The site on IraM posed a mixed chemical problem: hydrophobic side chains lay among acidic and basic groups, spread over strands, helices and loops. An antibody Fv had to cover the greasy patches while giving nearby polar atoms suitable partners.

Target sequence: MQLEVLQNLVCPQTKCGFALAISANNFKLIFCYEGPYFLQPGDTLCTAQFGLVVNGKISSLAIIHIFPHSIAFWSLLRDKLACPGNREPFSGECALFHMCQLEICPWIGKSK

Starting Fv: VH: EVQLQQSGAELVKPGASVKLSCTASGFIFTSYIFHWVKQRPEQGLEWIGRIAPRRGSTKYDPKFQGKATITADTSSNSAYLQLSSLTSEDTAVYYCSRYSSDGVLEYWGQGTLVTVSA VL: DIQMTQSPSSLSASLGGKVTITCKASQDDTEIDAWYQHKPGKGPRLLIHYASKLAPGIPSRFSGSGSGRDYSFSISNLEPEDIATYYCLQDLYELTFGGGTKLEIK

Backbone model:
Amino acid sequence: MQLEVLQNLVCPQTKCGFALAISANNFKLIFCYEGPYFLQPGDTLCTAQFGLVVNGKISSLAIIHIFPHSIAFWSLLRDKLACPGNREPFSGECALFHMCQLEICPWIGKSK
Amino acid sequence: EVQLQQSGAELVKPGASVKLSCTASGFIFTSYIFHWVKQRPEQGLEWIGRIAPRRGSTKYDPKFQGKATITADTSSNSAYLQLSSLTSEDTAVYYCSRYSSDGVLEYWGQGTLVTVSA
Amino acid sequence: DIQMTQSPSSLSASLGGKVTITCKASQDDTEIDAWYQHKPGKGPRLLIHYASKLAPGIPSRFSGSGSGRDYSFSISNLEPEDIATYYCLQDLYELTFGGGTKLEIK
């Protein structure tokens, strides 16, 4: 089943991502995953026996868990995750940049 | 501040095409999905489709397949709606909108009036 | 495909009064995400999200409720600036709007 990422949330403390993805028939899932990069709106996902395929290529991302979508759960995740880029407004400046555990910020695209 | 600035009103003839623009500022354009919405006189709001600019992927309401083409240009932070083979039923105000990270459509453009007249 | 039936299509009410608008989804367990106010010459304005939560800066005289297929939206203590068309919205990724309710205040 192929899905398209519509939103993403970042947990800098655990380096996990939460991607809200939708299938062609409008079925929605929330993927909790980890790996060397974060998914972005417009990325495509496909599961295969040898791993997660992202944008047509085998990826190093690992699925931790898959949740059914709910607005309440997505809102809870946004409120509990400490990354400023998960919230509005975000202008691309982060006061926590030097204290963040991520090597590269997915919202700004800068390395430390 | 988040802004979506739409192009000006259009007066066009039946059978022609028109391309409307929505230019974004105050946020990272490629981090969001954009929607186009049609508002006809006396008929309310209809979803046309969406685009994710980072990869250019789109989804359309079936009623607008073949009528609408949604594109984006990441170098100009702009999303576009092209309408083809215009008829009087295409006379409407067209809005672009961006959802917030909370999953609501909080940010809307001011709308573009398209008038199709012989 | 989800359809939203919004009632009534128009309302006339007095200043300081209360109105209630309803939306019914064609499928159960559909998440009604939002209620919008729309005035000519402006983009729609978000009033309520998650069926019942006020958007930032929206007065508490606006309220929403509902679950499953049946949702309602109310404005109490009507003010002149409440003259507008109101829409419910389902599914923020493949948007389904209600037909709208025009509110006039006598």
């Amino acid at each position: 089943m192929q899905l398209e990422v519509l939103q993403n949330l970042v947990c800098p403390q655990t380096k996990c991502g939460f991607a809200l993805a939708i299938s062609a028939n409008n079925f929605k899932l929330i993927f909790c995953y980890e790996g060397p990069y974060f998914l972005q709106p417009g990325d495509t996902l496909c599961t295969a026996q040898f791993g997660l395929v992202v944008n047509g290529k085998i990826s190093s991302l690992a699925i931790i868990h898959i949740f059914p979508h709910s607005i309440a759960f997505w809102s809870l995740l946004r409120d509990k995750l400490a990354c400023p880029g998960n919230r509005e407004p975000f202008s691309g400046e982060c006061a926590l940049f030097h204290m963040c555990q991520l090597e590269i910020c997915p919202w700004i695209g800068k390395s430390k | 501040e988040v802004q979506l600035q739409q192009s000006g009103a259009e007066l066009v003839k039946p059978g022609a095409s028109v391309k409307l623009s929505c230019t974004a500022s105050g946020f990272i354009f490629t981090s969001y999905i954009f929607h186009w919405v049609k508002q006809r006189p006396e008929q309310g709001l209809e979803w046309i489709g969406r685009i994710a600019p980072r990869r250019g992927s789109t989804k359309y309401d079936p009623k607008f397949q073949g009528k609408a083409t949604i594109t984006a240009d990441t170098s100009s932070n702009s999303a576009y709606l092209q309408l083809s083979s215009l008829t009087s039923e295409d006379t409407a105000v067209y809005y672009c909108s961006r959802y917030s990270s909370d999953g609501v459509l909080e940010y809307w453009g001011q709308g573009t009036l398209v008038t199709v007249s012989a | 495909d989800i359809q939203m039936t919004q009632s009534p299509s128009s309302l006339s009410a007095s200043l300081g009064g209360k109105v209630t608008i309803t939306c019914k989804a064609s499928q159960d367990d559909t998440e009604i995400d939002a209620w919008y106010q729309h005035k000519p010459g402006k983009g729609p304005r978000l009033l309520i999200h998650y069926a019942s939560k006020l958007a930032p800066g929206i007065p508490s005289r606006f309220s929403g409720s509902g679950s499953g297929r049946d949702y309602s939206f109310s404005i109490s203590n009507l003010e002149p600036e409440d003259i507008a068309t109101y829409y419910c919205l389902q599914d923020l990724y493949e948007l389904t709007f209600g037909g709208g309710t025009k509110l006039e205040i006598k």

Binder residues carry HC (heavy chain) or LC (light chain), and unprefixed residues belong to IraM. Numbering is sequential along each chain, not an antibody scheme. All structures and binding effects were computed with a model, not measured. Each variant was built on the template, the best design up to that point.

## LC Y93→H

The tyrosine in CDR-L3 lay against L6, Q7, L20 and K28 and hydrogen-bonded to Q7. Histidine was predicted to be deleterious. It only grazed N26, and LC D33 lost contact with I71. The smaller, more polar ring probably could not cover the same patch in this pose.

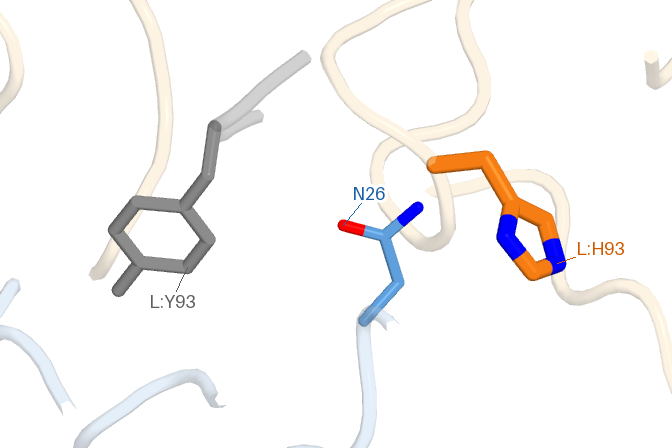
LC Y93→H near N26, with the old binder overlaid on the new pose (old side chain gray, new orange, target blue). Here and below, any dashes link polar atoms that lie close in one sampled model; a bond that most other predictions lack is treated as absent in the text.

## HC S101→R

This CDR-H3 serine made backbone hydrogen bonds with Q7 and E88. Arginine gave a predicted gain and entered the template. It stretched along R78, N86, R87, E88 and W107, bonded to the G85 backbone, and made backbone hydrogen bonds with W74 and E88. Its length and hydrogen-bond donors probably let it use a surface that serine could not reach.

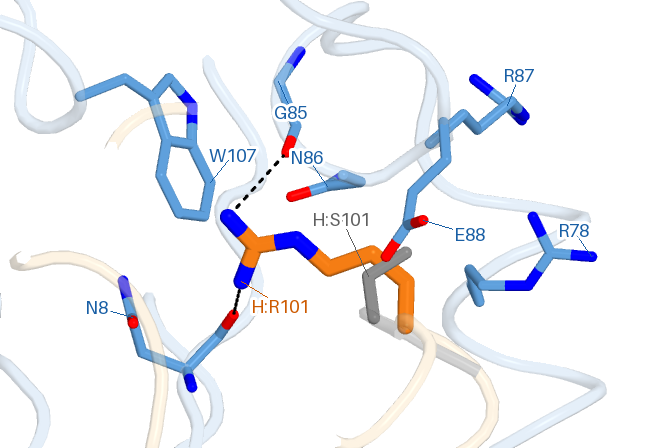
HC S101→R among R78, G85, N86, R87, E88 and W107.

## LC Y93→V

In the new template, this tyrosine rested on N26 and F27. Valine was predicted to be neutral and was not kept. It retained the N26 contact. The ring had already left its original patch, which may explain why replacing it mattered less than before.

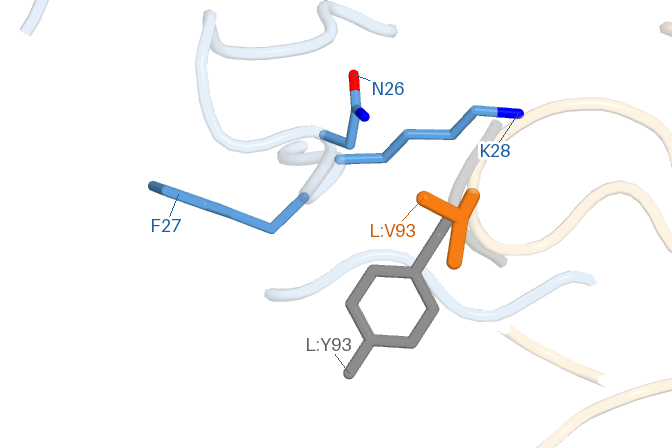
LC Y93→V beside N26, F27 and K28.

## HC I33→Y

The CDR-H1 isoleucine sat against L6 and P41. Tyrosine was expected to hurt binding. It kept both contacts and added hydrogen bonds to E4 and the V5 and G42 backbones, but HC R50 came off L6 and HC R101 lost its bond to W74. Fitting the larger ring may have cost more than the new bonds returned.

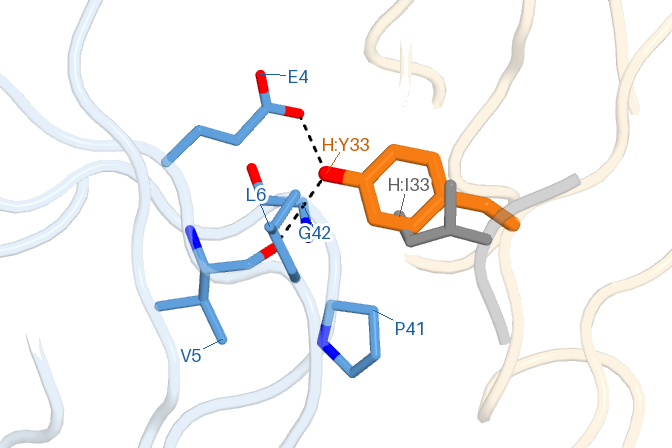
HC I33→Y with E4, V5, L6, P41 and G42.

## LC L92→E

This CDR-L3 leucine leaned on H69. Glutamate left predicted binding about the same, so leucine stayed. A hydrogen bond to H69 replaced the packing, while HC R101 lost its backbone bond with E88, apparently an even trade overall.

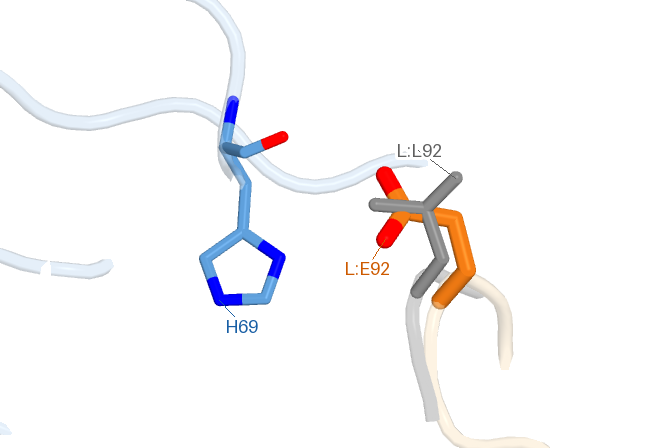
LC L92→E next to H69.

## HC I33→Q

The isoleucine covering L6 and P41 was next changed to glutamine. This was computed to be unfavorable. The amide bonded to the L6 backbone but gave up both packing contacts. Together with the tyrosine result, this suggested that a compact hydrophobic fit mattered more here than added hydrogen bonds.

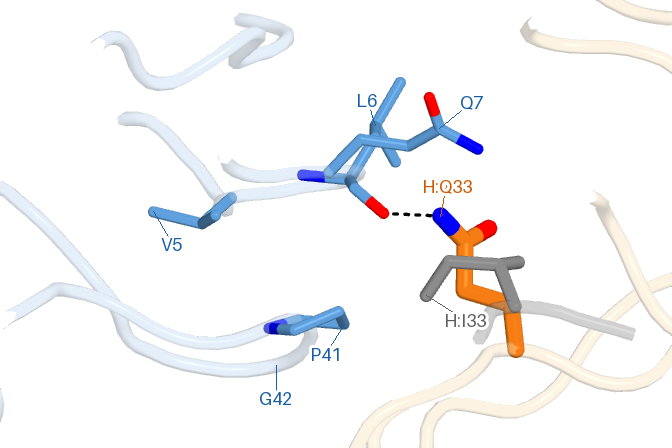
HC I33→Q with V5, L6, Q7, P41 and G42.

## LC D91→G

The CDR-L3 aspartate held K28 through a salt bridge and a backbone hydrogen bond. Glycine was predicted to be neutral and was not adopted. It made no stable contact, although LC E31 gained packing with I71 and HC I28 with I108. Either the salt bridge was worth little or those shifts compensated.

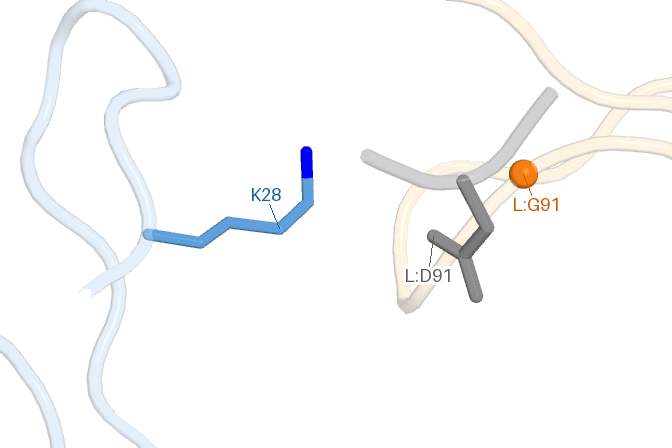
LC D91→G beside K28.

## HC R55→Y

This CDR-H2 arginine lay against G42 and N55, hydrogen-bonding to the latter. Tyrosine brought a predicted loss. It preserved those contacts and added a bond to D43, so the local contacts did not explain the result. Removing a positive charge near D43, or the loss of HC R101 packing against R78, may have contributed.

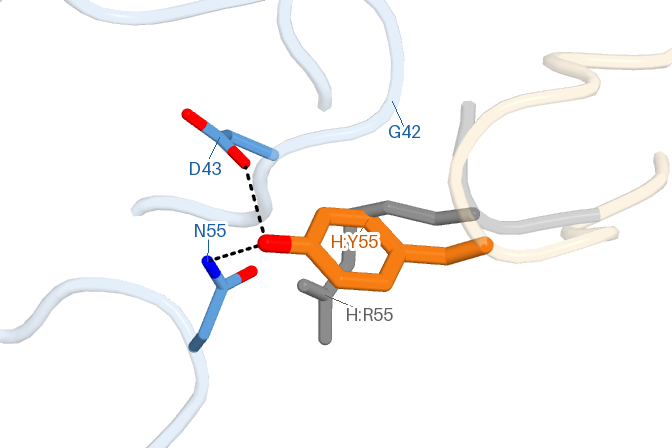
HC R55→Y near G42, D43 and N55.

## HC S31→N

The CDR-H1 serine only brushed P41 and W107. Asparagine was expected to help and was carried forward. It hydrogen-bonded to the W107 backbone, although HC I28 moved off that tryptophan. The longer side chain probably bridged a gap too wide for serine.

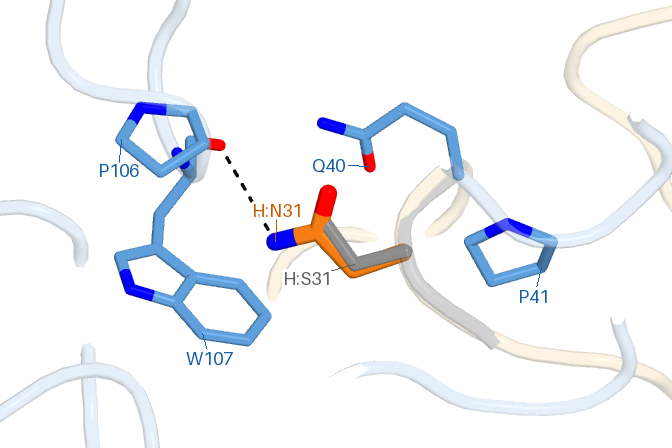
HC S31→N with Q40, P41, P106 and W107.

## LC K53→R

This CDR-L2 lysine had no lasting contact with IraM. Arginine made no appreciable predicted difference, and the template stood. It kept the charge and merely skimmed S75, apparently too little to matter.

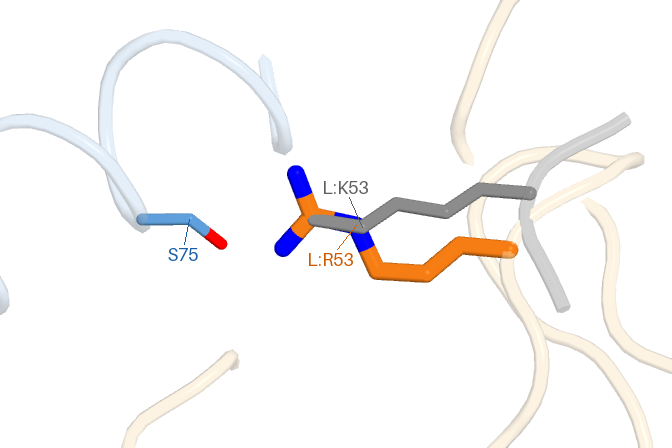
LC K53→R near S75.

## HC R54→A

The CDR-H2 arginine rested against Q40 and hydrogen-bonded to it. Truncation to alanine was predicted to be deleterious. Only glancing contact with Q40 and P41 remained, and CDR-H3 lost bonds to N8 and S75. Engaging Q40 probably required a long polar side chain.

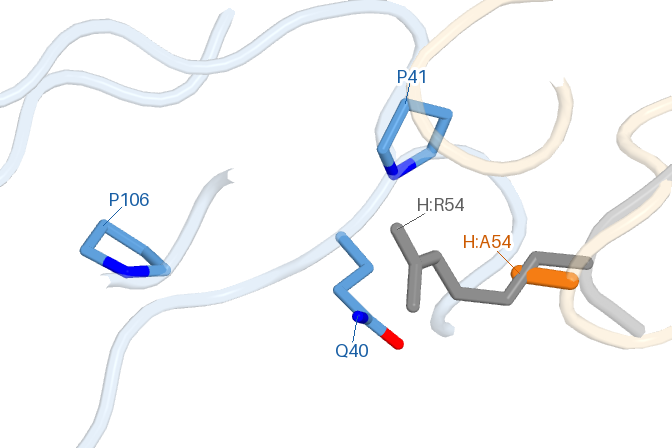
HC R54→A with Q40, P41 and P106.

## HC F29→I

This CDR-H1 phenylalanine made no persistent target contact. Isoleucine was computed to be unfavorable. It made none either, but HC R101 lost its backbone bond with E88. A phenylalanine here commonly supports the loop from inside the domain, so the effect may have been structural.

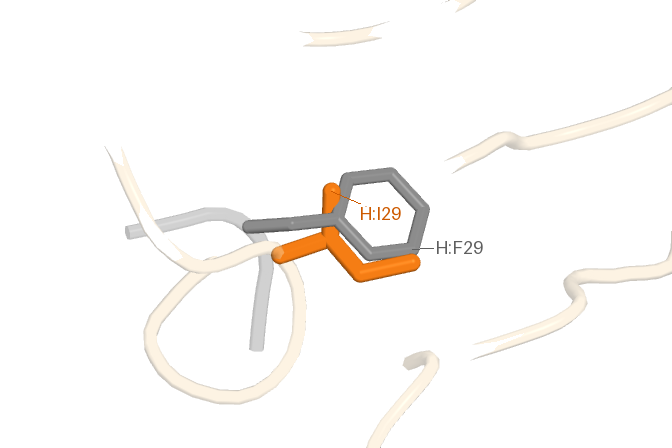
HC F29→I, with no target residue close enough to draw.

## LC H49→S

This framework histidine did not steadily engage IraM. Serine was predicted to be neutral and was not retained. The interface contacts were unchanged, consistent with a peripheral position.

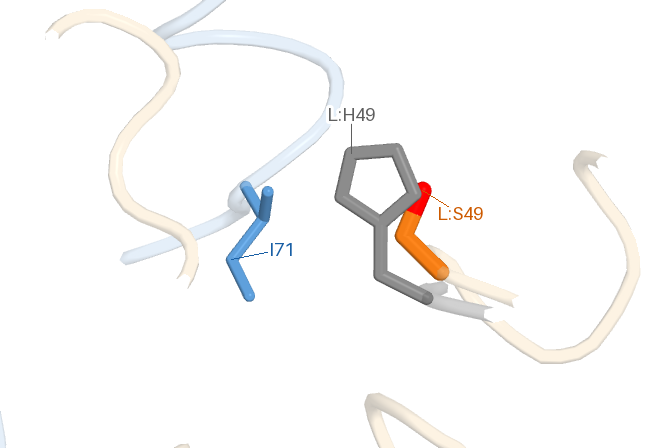
LC H49→S near I71.

## HC A52→M

The CDR-H2 alanine lightly touched E4, P41 and G42. The change to methionine was a predicted loss. It packed against E4, L6 and G42, but HC I33 lost P41, HC R50 lost L6, and HC N31 lost its bond to W107. The added bulk probably displaced well-placed neighbors.

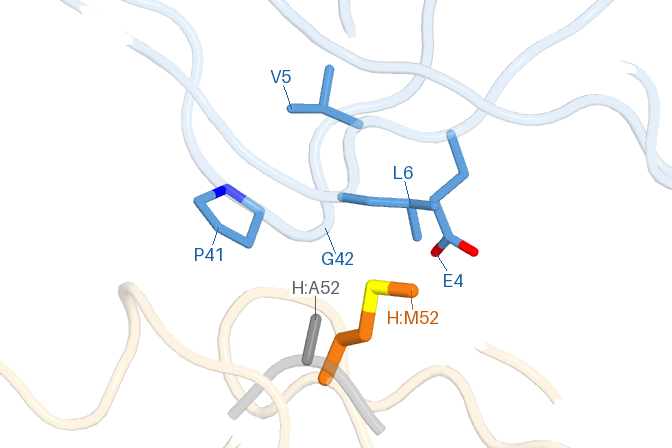
HC A52→M among E4, V5, L6, P41 and G42.

## HC G103→A

This CDR-H3 glycine was in marginal contact with Q7, I71 and W74. Alanine was predicted to be beneficial and joined the template. It only grazed Q7 and L20, but HC R101 gained a bond to Q7 and HC D102 settled against R78. The methyl group may have steadied the loop by limiting backbone freedom.

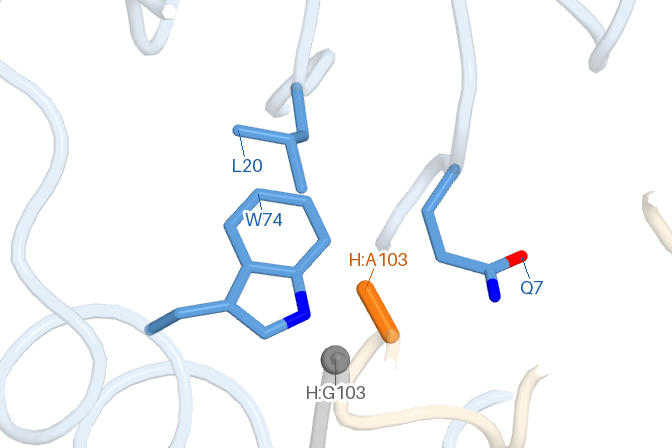
HC G103→A near Q7, L20 and W74.

## LC D29→N

The CDR-L1 aspartate had no stable partner on the target. Asparagine was computed to be favorable and was kept. It had no partner either, but elsewhere HC I28 gained F90 and S91 and HC Y32 gained E88, while CDR-H2 gave up some contacts. Removing the charge may have shifted the pose, though no direct contact explained the gain.

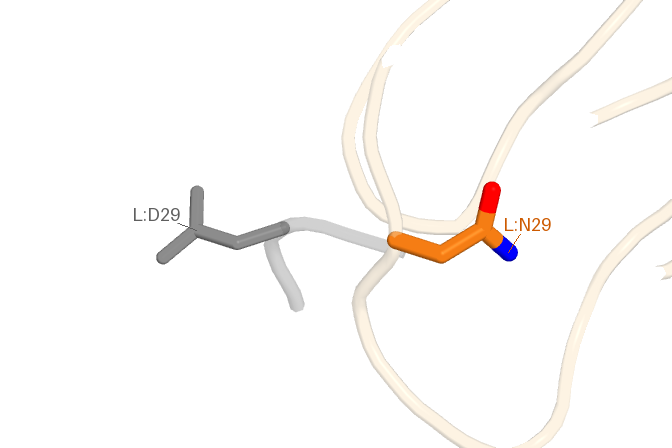
LC D29→N, with the old binder overlaid on the new pose and no target residue close enough to draw.

## HC Y107→L

The CDR-H3 tyrosine lay against E88. Leucine was expected to hurt. The contact vanished with no other contact changes, suggesting that the ring provided reach and a flat surface that leucine lacked.

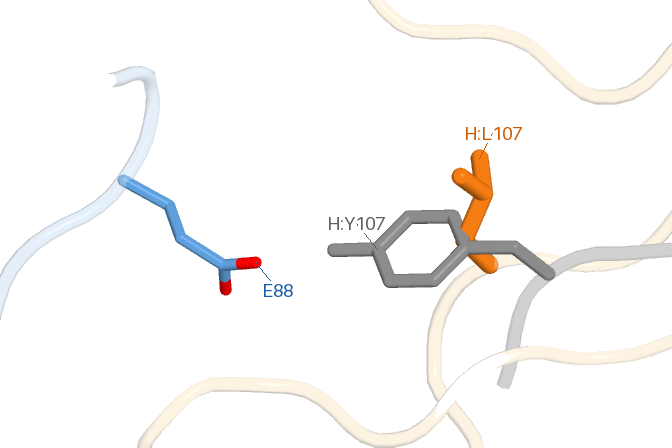
HC Y107→L beside E88.

## HC I28→A

This CDR-H1 isoleucine covered F90, S91 and G92. Alanine produced a large predicted loss. It no longer held that loop, HC Y32 came off E88, and HC D102 lost its I71 packing and W74 hydrogen bond. Isoleucine probably served as a hydrophobic anchor that also helped position CDR-H3.

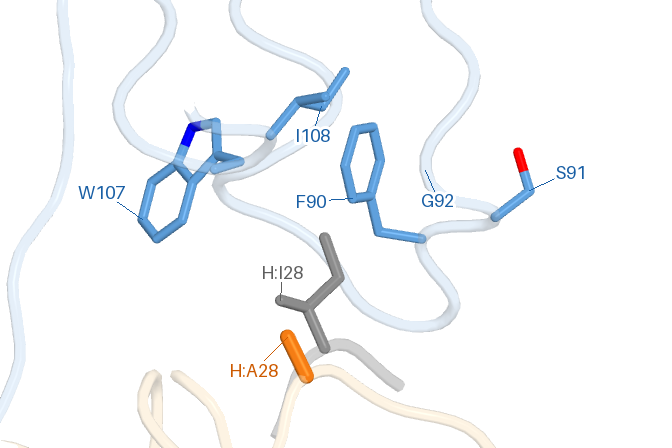
HC I28→A with F90, S91, G92, W107 and I108.

## The resulting design

The best design combined HC S31→N + HC S101→R + HC G103→A + LC D29→N. It showed a large predicted gain over the start, with a confidently modelled interface.

Final Fv: VH: EVQLQQSGAELVKPGASVKLSCTASGFIFTNYIFHWVKQRPEQGLEWIGRIAPRRGSTKYDPKFQGKATITADTSSNSAYLQLSSLTSEDTAVYYCSRYSRDAVLEYWGQGTLVTVSA VL: DIQMTQSPSSLSASLGGKVTITCKASQDNTEIDAWYQHKPGKGPRLLIHYASKLAPGIPSRFSGSGSGRDYSFSISNLEPEDIATYYCLQDLYELTFGGGTKLEIK

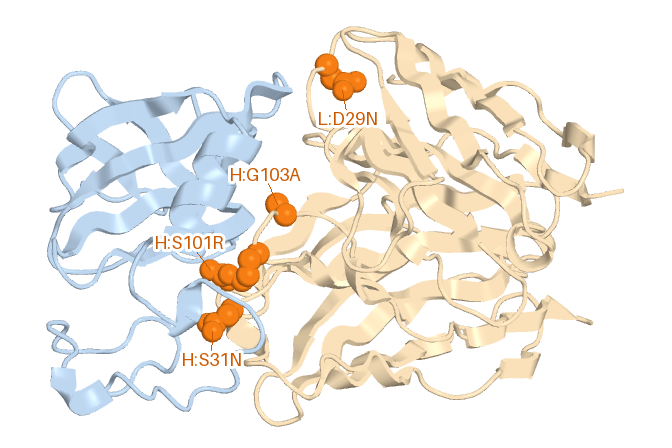
The final complex, with IraM pale blue, the binder pale orange and side chains that differ from the start as orange spheres.

## What the predictions favored

The predictions favored an interface carried mainly by the heavy chain. Branched hydrophobic side chains suited HC 28, against the F90 loop, and HC 33, against L6 and P41. Long or polar groups suited places where target backbone was within reach: arginine at HC 101 and asparagine at HC 31. Arginine was also preferred over the replacements tried at HC 54 and HC 55, facing Q40 and N55, as was tyrosine at HC 107, against E88. Salt bridges from HC R50 to E4, HC R98 to E88 and HC D102 to R78 were present in the final model, though no variant tested them directly.

Positions with little direct contact also counted, with phenylalanine favored at HC 29, alanine at HC 103 and uncharged asparagine at LC 29. Most other light-chain edits were predicted to be neutral, the exception being at LC Y93 while it covered the L6 and L20 patch. The predictions argued against trimming HC I28 or HC R54, adding bulk at HC 33 or HC 52, and trading a snug hydrophobic fit for extra hydrogen bonds.